# Design review of a nanobody against a Cellulomonas DUF3806 domain-containing protein

Target sequence: MPLFRRTPRPTDGSVVPTPHGPAGAEHVDAEPVLASLNAAELVWTAQQRALVEELCDGSLDAQAVGDLFDRVQATWRATDDRPDPEPLVNAFGVALGDLLVQRVPGLAWASRTDGSGTQLVLTHPTGGLLLFPITAVGDEWGAAPERWFVATVHRSAGTALATLAAGQPEAGTPAGTEAPPA

Starting nanobody: EVQLVESGGGVVQPGGSLRLSCAASGFLVWLANLYWYRQAAGIERELIASIFPDGSTNYVKSVKGRFTISRDNSENTMYLQMNSLRAEDTGLYYCAKKKGFSPEPDPYPPEDNLYWGQGTLVTVSS

A model of the two together, with the target as the first chain:
């Protein structure tokens, strides 16, 4: 049973906000609330970062964290008792989110509350993006193929950047000498 | 933010038993190379027992068969069960954690690559 649910409409790594839930349905939580992280959430995320820093004992770039993820998942699979993975899902989920924030201008952590509870998410001021990095790690934990983490950093950042570009009006760029295929 | 806190030391007669505990925070014990050291007065600390991420263990000759290192992953705690205690087992017992993550056992880590607890005193006397 998955620990997290994705929002009903959006796909992984990309979200199109809906102004309302289904109108006239028996849904009582039509609109989630986004807020900046409160003090407890800031402390919690700092604790997750510290765990990854201890495991890496070095650089926290996407390649290094991705290599670490592969080794830690392999060790977890090989451990007879298979300890509760939630601390690692949280730690690598925050690391994934941080790497996306570094790559996507304007992307930031936020707290999202709806009828099922509160999640830490990534959002953009334009409202065109909603990403769930902790859920993404949790859904793949134990079964992620080699290099999945680093590939997910690059794929999710690329999708986010493309989404932001598609939602912005074109600046008044002068016509070039040729008309490249658009 | 890594912390190791030993407990369970005390005074015991020769032939007796004690169990030492090492409560960990800031890391997961099942991902760590973990160690027990002891230090008698006027002597350098000696490594006596190790437990590694793969669950394998190592002991020095003087404690093998009498001491058992273990961990409880749900309590995030390492233990040293000490049986058949002798006067020469008297000393300050430290738990230690190798910095970072290494899935391969490291039975002889450099001491400057370890986090250390504060120690717990074990006295074996009649």
């Amino acid at each position: 049973m998955p620990l997290f649910r994705r929002t009903p409409r959006p796909t992984d790594g990309s979200v199109v906000p809906t102004p309302h839930g289904p109108a006239g349905a028996e849904h009582v939580d039509a609109e989630p609330v986004l807020a900046s992280l409160n003090a407890a959430e800031l402390v919690w995320t700092a604790q997750q970062r510290a765990l990854v820093e201890e495991l890496c004992d070095g650089s926290l770039d996407a390649q290094a964290v991705g290599d670490l993820f592969d080794r830690v998942q392999a060790t977890w699979r090989a451990t007879d008792d298979r300890p509760d993975p939630e601390p690692l899902v949280n730690a690598f989920g925050v690391a994934l989110g941080d790497l996306l924030v570094q790559r996507v201008p304007g992307l930031a952590w936020a707290s999202r509350t709806d009828g099922s509870g509160t999640q830490l998410v990534l959002t953009h001021p334009t409202g065109g993006l909603l990403l769930f990095p902790i859920t993404a790690v949790g859904d793949e934990w134990g079964a992620a193929p080699e290099r999945w983490f680093v590939a997910t950093v690059h794929r999710s950042a690329g999708t986010a950047l493309a989404t932001l570009a598609a939602g912005q009006p074109e600046a008044g760029t002068p016509a070039g000498t040729e008309a490249p295929p658009a | 933010e890594v912390q190791l806190v030993e407990s369970g030391g005390g005074v015991v007669q020769p032939g007796g038993s004690l169990r030492l505990s090492c409560a960990a925070s800031g890391f997961l014990v099942w991902l760590a190379n973990l160690y027990w050291y002891r230090q008698a007065a006027g002597i350098e600390r000696e490594l006596i027992a190790s437990i590694f991420p793969d669950g394998s263990t190592n002991y020095v000759k003087s404690v093998k068969g009498r001491f058992t290192i273990s961990r409880d992953n749900s309590e995030n705690t390492m233990y040293l069960q000490m049986n058949s205690l002798r006067a020469e087992d008297t000393g300050l017992y430290y738990c230690a954690k190798k910095k970072g993550f290494s899935p391969e056992p490291d039975p002889y880590p450099p001491e400057d690559n370890l986090y250390w607890g504060q120690g717990t005193l074990v006295t074996v006397s009649s």

The site on this DUF3806 protein is largely helical. The binder's CDR1 covers a mostly hydrophobic patch, with L28 against target P87 and L88, W30 against W76, P83 and L88, and L31 against V72, T75 and L88. In CDR3, F101 lies among target L55, R71, V72 and T75 and shares a backbone hydrogen bond with L55. Target E54 forms a salt bridge with binder K97, accepts hydrogen bonds from Y115 and the G100 backbone, and touches V2.

Residues are numbered sequentially along each chain, not by an antibody scheme. Nothing here has been assayed; all structures and effects on binding are model predictions.

(1) According to the prediction, the W30I/G100N variant binds far worse than the parent sequence, here the starting nanobody. It has no reliable pose, so its contacts are unknown. Isoleucine may cover too little of target W76, P83 and L88, or asparagine may disturb the backbone bond to E54.

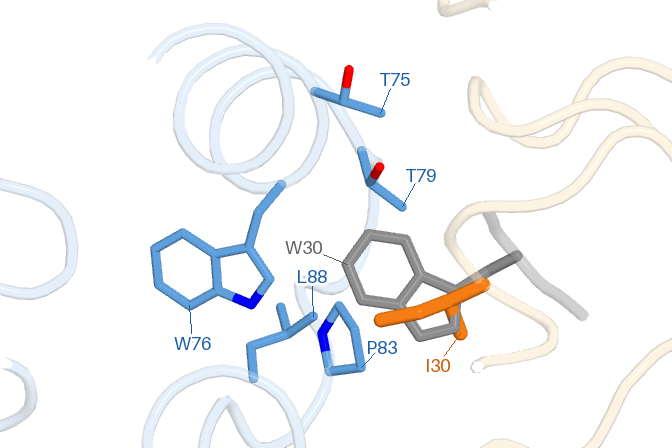
Binder W30I, with the old side chain gray, the new one orange, and target residues including W76, P83 and L88 blue. Throughout, dashed lines are the polar contacts of just the one model drawn; the discussion ignores those that don't recur across predictions.

(2) The binder bearing F101R is predicted to underperform the parent sequence by a wide margin. No dependable complex emerges. Replacing the ring with a positive side chain probably suits neither the target's hydrophobic L55 and V72 nor its positive R71.

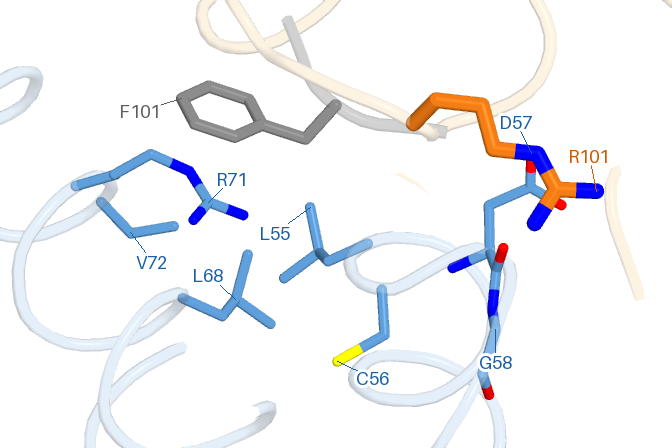
Binder F101R, overlaid on the parent's pose, near target L55, L68, R71 and V72.

(3) Next to the parent sequence, the P103L variant is computed to bind much worse. The proline only grazes target T75, too little contact to explain the loss, and the variant cannot be placed reliably. Proline's rigidity may help shape CDR3 around F101.

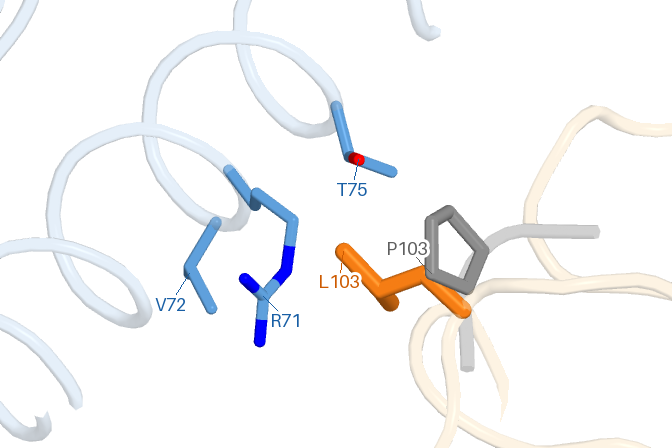
Binder P103L beside target R71, V72 and T75.

(4) With L28F and F101N on the binder, predicted binding is sharply down against the parent sequence. The pose is uncertain. A small polar amide seems a poor substitute for the ring against target L55 and V72, although the two swaps are not separated here.

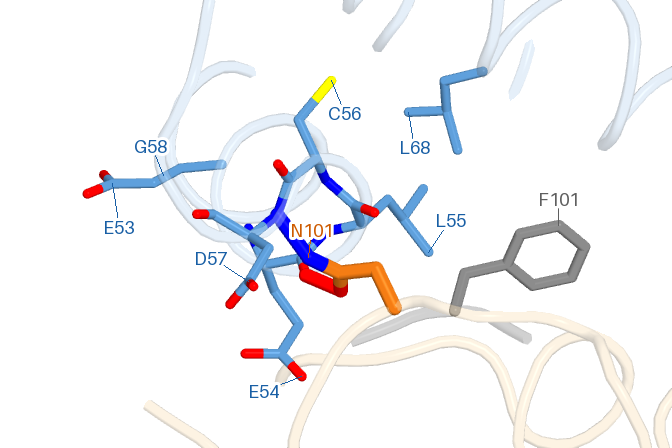
Binder F101N near target E54, L55 and L68.

(5) The prediction has the G26A/P53Q variant binding worse than the parent sequence. Both positions stay peripheral: A26 brushes target A50 as well as L51 and E54, and Q53 skims T75 as the proline does. These contacts do not explain the decline, which may reflect altered loop shapes.

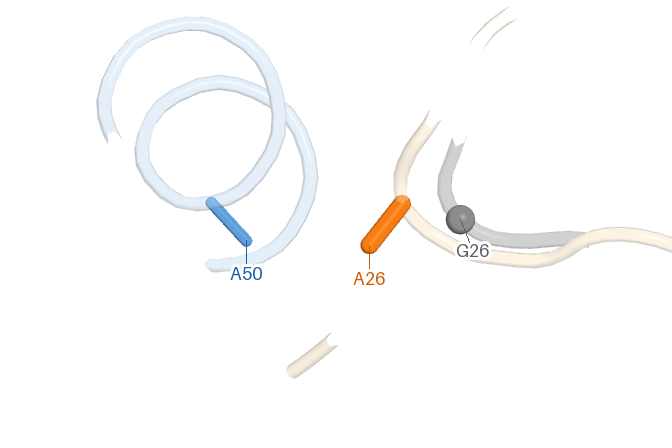
Binder G26A next to target A50.

(6) The binder bearing P110D outperforms the parent sequence in the model. Neither proline nor aspartate keeps a contact with the target, so any benefit is presumably indirect, perhaps through the conformation of CDR3. P110D joins the parent sequence.

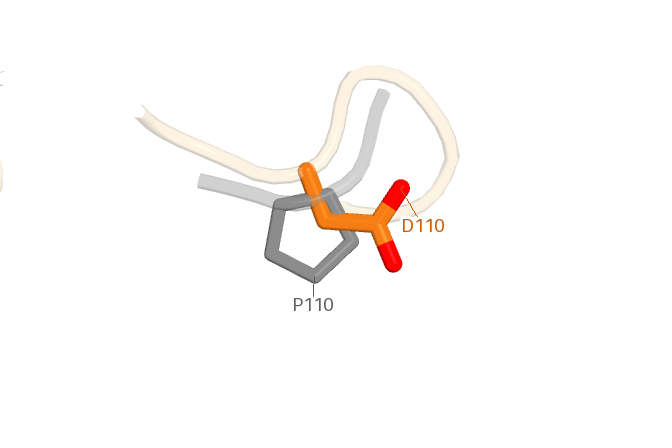
Binder P110D, with no target residue close enough to draw.

(7) Compared with the new parent sequence, the L28F variant is expected to bind worse. The ring keeps target P87 and L88 and also reaches L51, but binder L31 loses its contact with L88. The extra bulk may unsettle neighbouring CDR1 packing, and the swap is not kept.

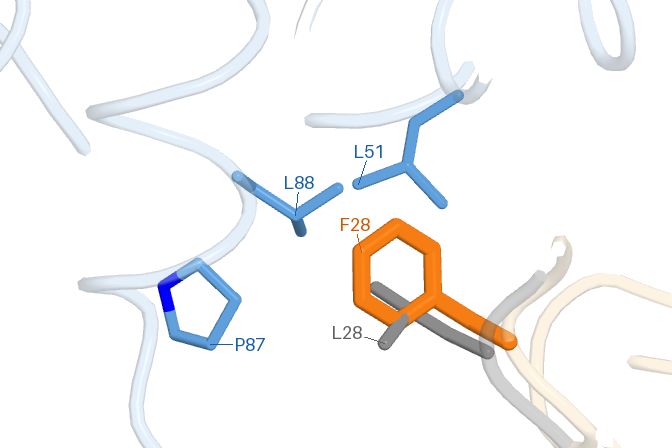
Binder L28F among target L51, P87 and L88.

(8) K97Y and F101Y on the binder bring predicted binding down from that of the parent sequence. Y97 offers target E54 a hydrogen bond in place of the salt bridge. Y101 retains the ring's packing and hydrogen-bonds to target T75, but its backbone bond to L55 disappears, as does that from binder G100 to E54. The new bonds apparently do not repay these losses.

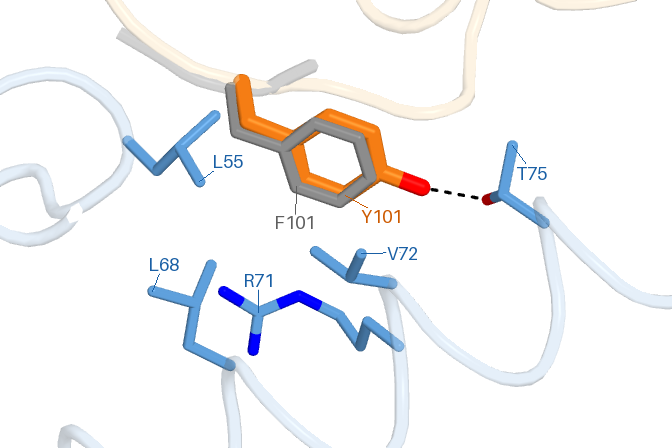
Binder F101Y among target L55, L68, R71, V72 and T75.

(9) According to the prediction, the G26E/W30V variant binds far worse than the parent sequence. Its placement is unresolved. Valine may leave the patch around target W76 poorly covered, while glutamate could bring a repelling charge near target E54.

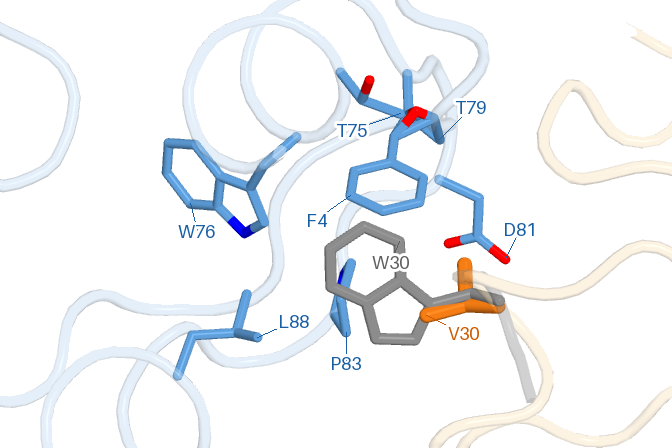
Binder W30V facing target W76, P83 and L88.

(10) The binder bearing K98D and G100Y falls far short of the parent sequence in the model. Position 98 loses its faint touch on target E54, and Y100 rests on D57 instead of bonding to E54. Binder V2 and Y115 also let go of E54, though F27 now meets it. Disruption around this glutamate is the likely cost.

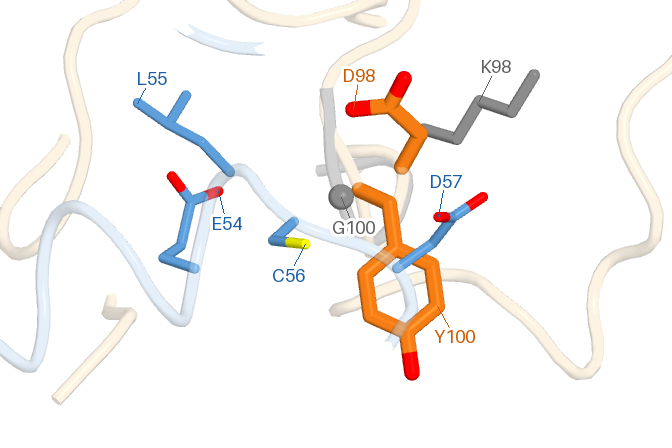
Binder K98D and G100Y near target E54, L55, C56 and D57.

(11) Next to the parent sequence, the K97R/F101W variant has much weaker predicted binding. Arginine preserves the salt bridge to target E54 but not lysine's packing. Tryptophan adds contact with target T75, yet the backbone bonds to L55 and E54 both vanish. As in variant 8, a larger ring, the change at 97, or both may displace CDR3.

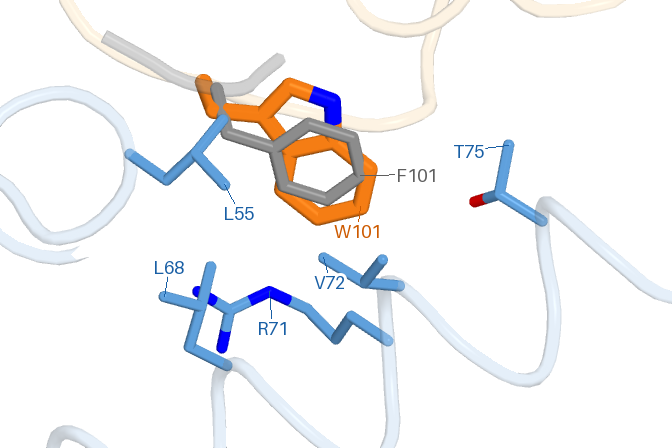
Binder F101W among target L55, L68, R71, V72 and T75.

(12) With L28F and P103L on the binder, computed binding drops far below that of the parent sequence. There is no trustworthy pose to inspect. Each swap has already fared poorly alone, and P103L could account for a loss this large.

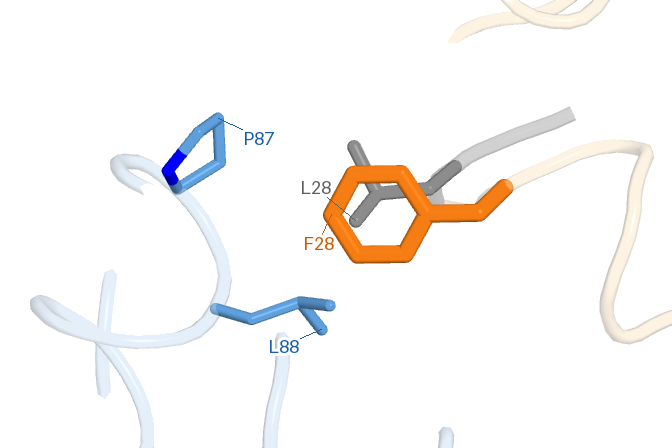
Binder L28F beside target P87 and L88.

(13) The W30F/P107D variant is predicted to bind better than the parent sequence. F30 holds target W76, P83 and L88 and adds T75, while position 107 stays out of steady contact. Binder N73, in the framework, gains a hydrogen bond to the backbone of target D81, and binder L31 loses L88. The smaller ring may seat better, but neither swap can be credited alone. Both are carried forward.

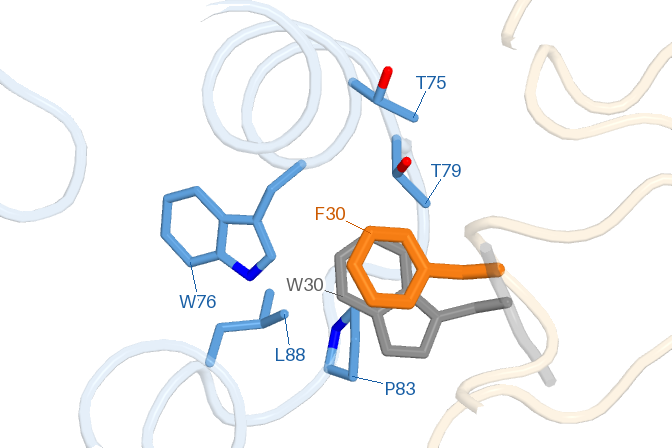
Binder W30F against target T75, W76, P83 and L88.

(14) The binder bearing L28K and L31F greatly underperforms the updated parent sequence in the prediction. The model cannot settle on a pose. Lysine would put a charge against nonpolar target P87 and L88, and phenylalanine may crowd the space leucine fills between L55, V72 and T75.

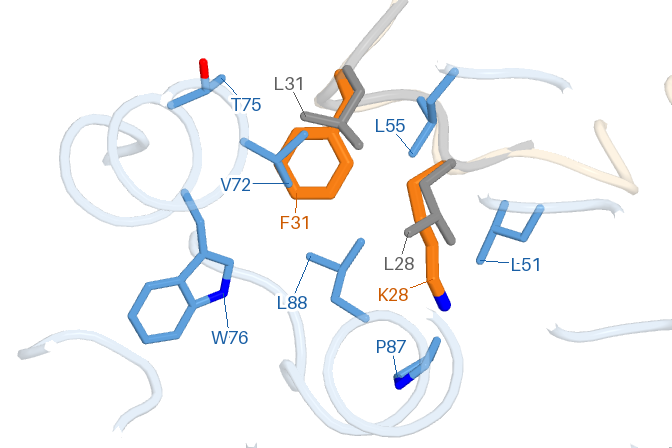
Binder L28K and L31F, overlaid on the parent's pose, near target L55, V72, T75, P87 and L88.

(15) Set against the parent sequence, the F101T variant is expected to bind far worse. Its contacts cannot be read with confidence. Threonine is probably too short and polar to span target L55, R71 and V72.

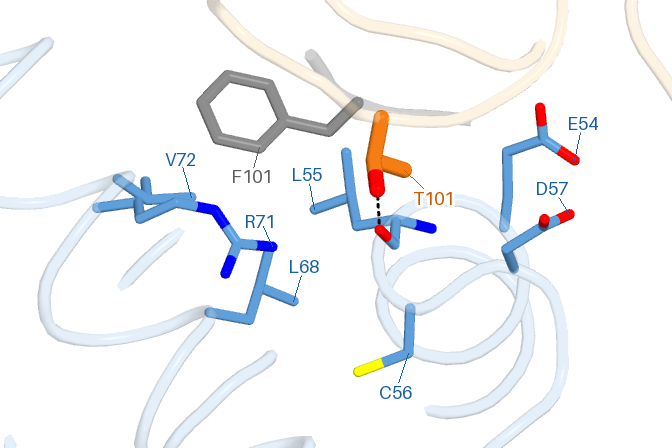
Binder F101T near target L55, R71 and V72.

(16) With L28F and A32S on the binder, predicted binding is up on the parent sequence. F28 again adds target L51 to P87 and L88, while position 32 makes no lasting contact before or after. Binder N73 gains packing and another hydrogen bond with target D81. The contrast with variant 7 may come from S32 or from the changed parent, where F30 is smaller and L31 has no L88 contact left to lose. Both swaps are kept.

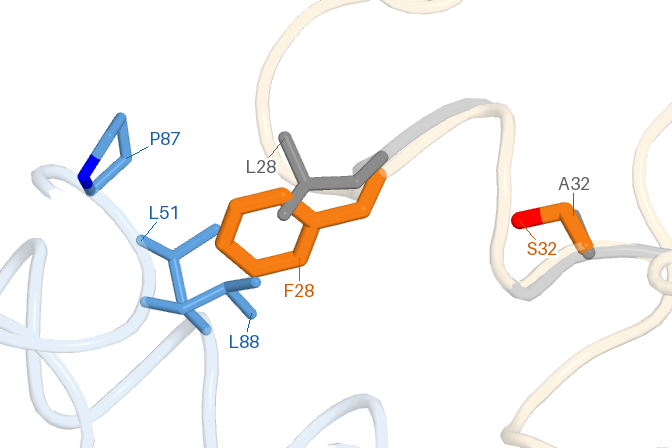
Binder L28F and A32S, with target L51, P87 and L88.

The best design is variant 16, which carries L28F, W30F, A32S, P107D and P110D. Its interface is confidently modelled, and it is predicted to bind far better than the start.

Final sequence: EVQLVESGGGVVQPGGSLRLSCAASGFFVFLSNLYWYRQAAGIERELIASIFPDGSTNYVKSVKGRFTISRDNSENTMYLQMNSLRAEDTGLYYCAKKKGFSPEPDDYPDEDNLYWGQGTLVTVSS

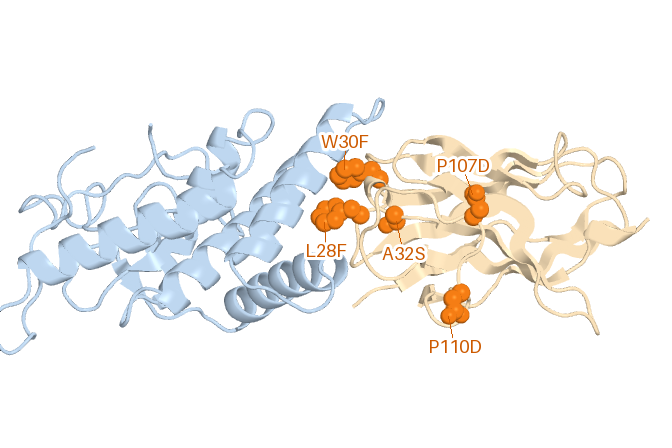
The final complex, with the target pale blue, the binder pale orange and side chains that differ from the start as orange spheres.

Against this target, the predictions favor a hydrophobic CDR1: F28 on target L51, P87 and L88, F30 on T75, W76, P83 and L88, and L31 on L55, V72 and T75. Position 30 appears to need an aromatic ring, although isoleucine and valine are seen only alongside other swaps. Phenylalanine at 28 depends on context and is favored only in the company of F30, S32 and D107.

In CDR3, they favor K97 for its salt bridge to target E54, G100 for its backbone bond to the same residue, phenylalanine at 101 against L55, R71 and V72, and proline at 103. Aspartate is favored at 110 and acceptable at 107, without steady contact in either case. Framework N73 supplies hydrogen bonds to target D81, where the nearby like charge of binder D72 remains an untested liability.

The swaps to avoid most clearly are arginine or a small polar residue at binder position 101 and leucine at 103. On the weaker evidence of paired swaps, the predictions also disfavor larger rings at 101, lysine at 28, added bulk at 31, and changes to the binder residues surrounding target E54.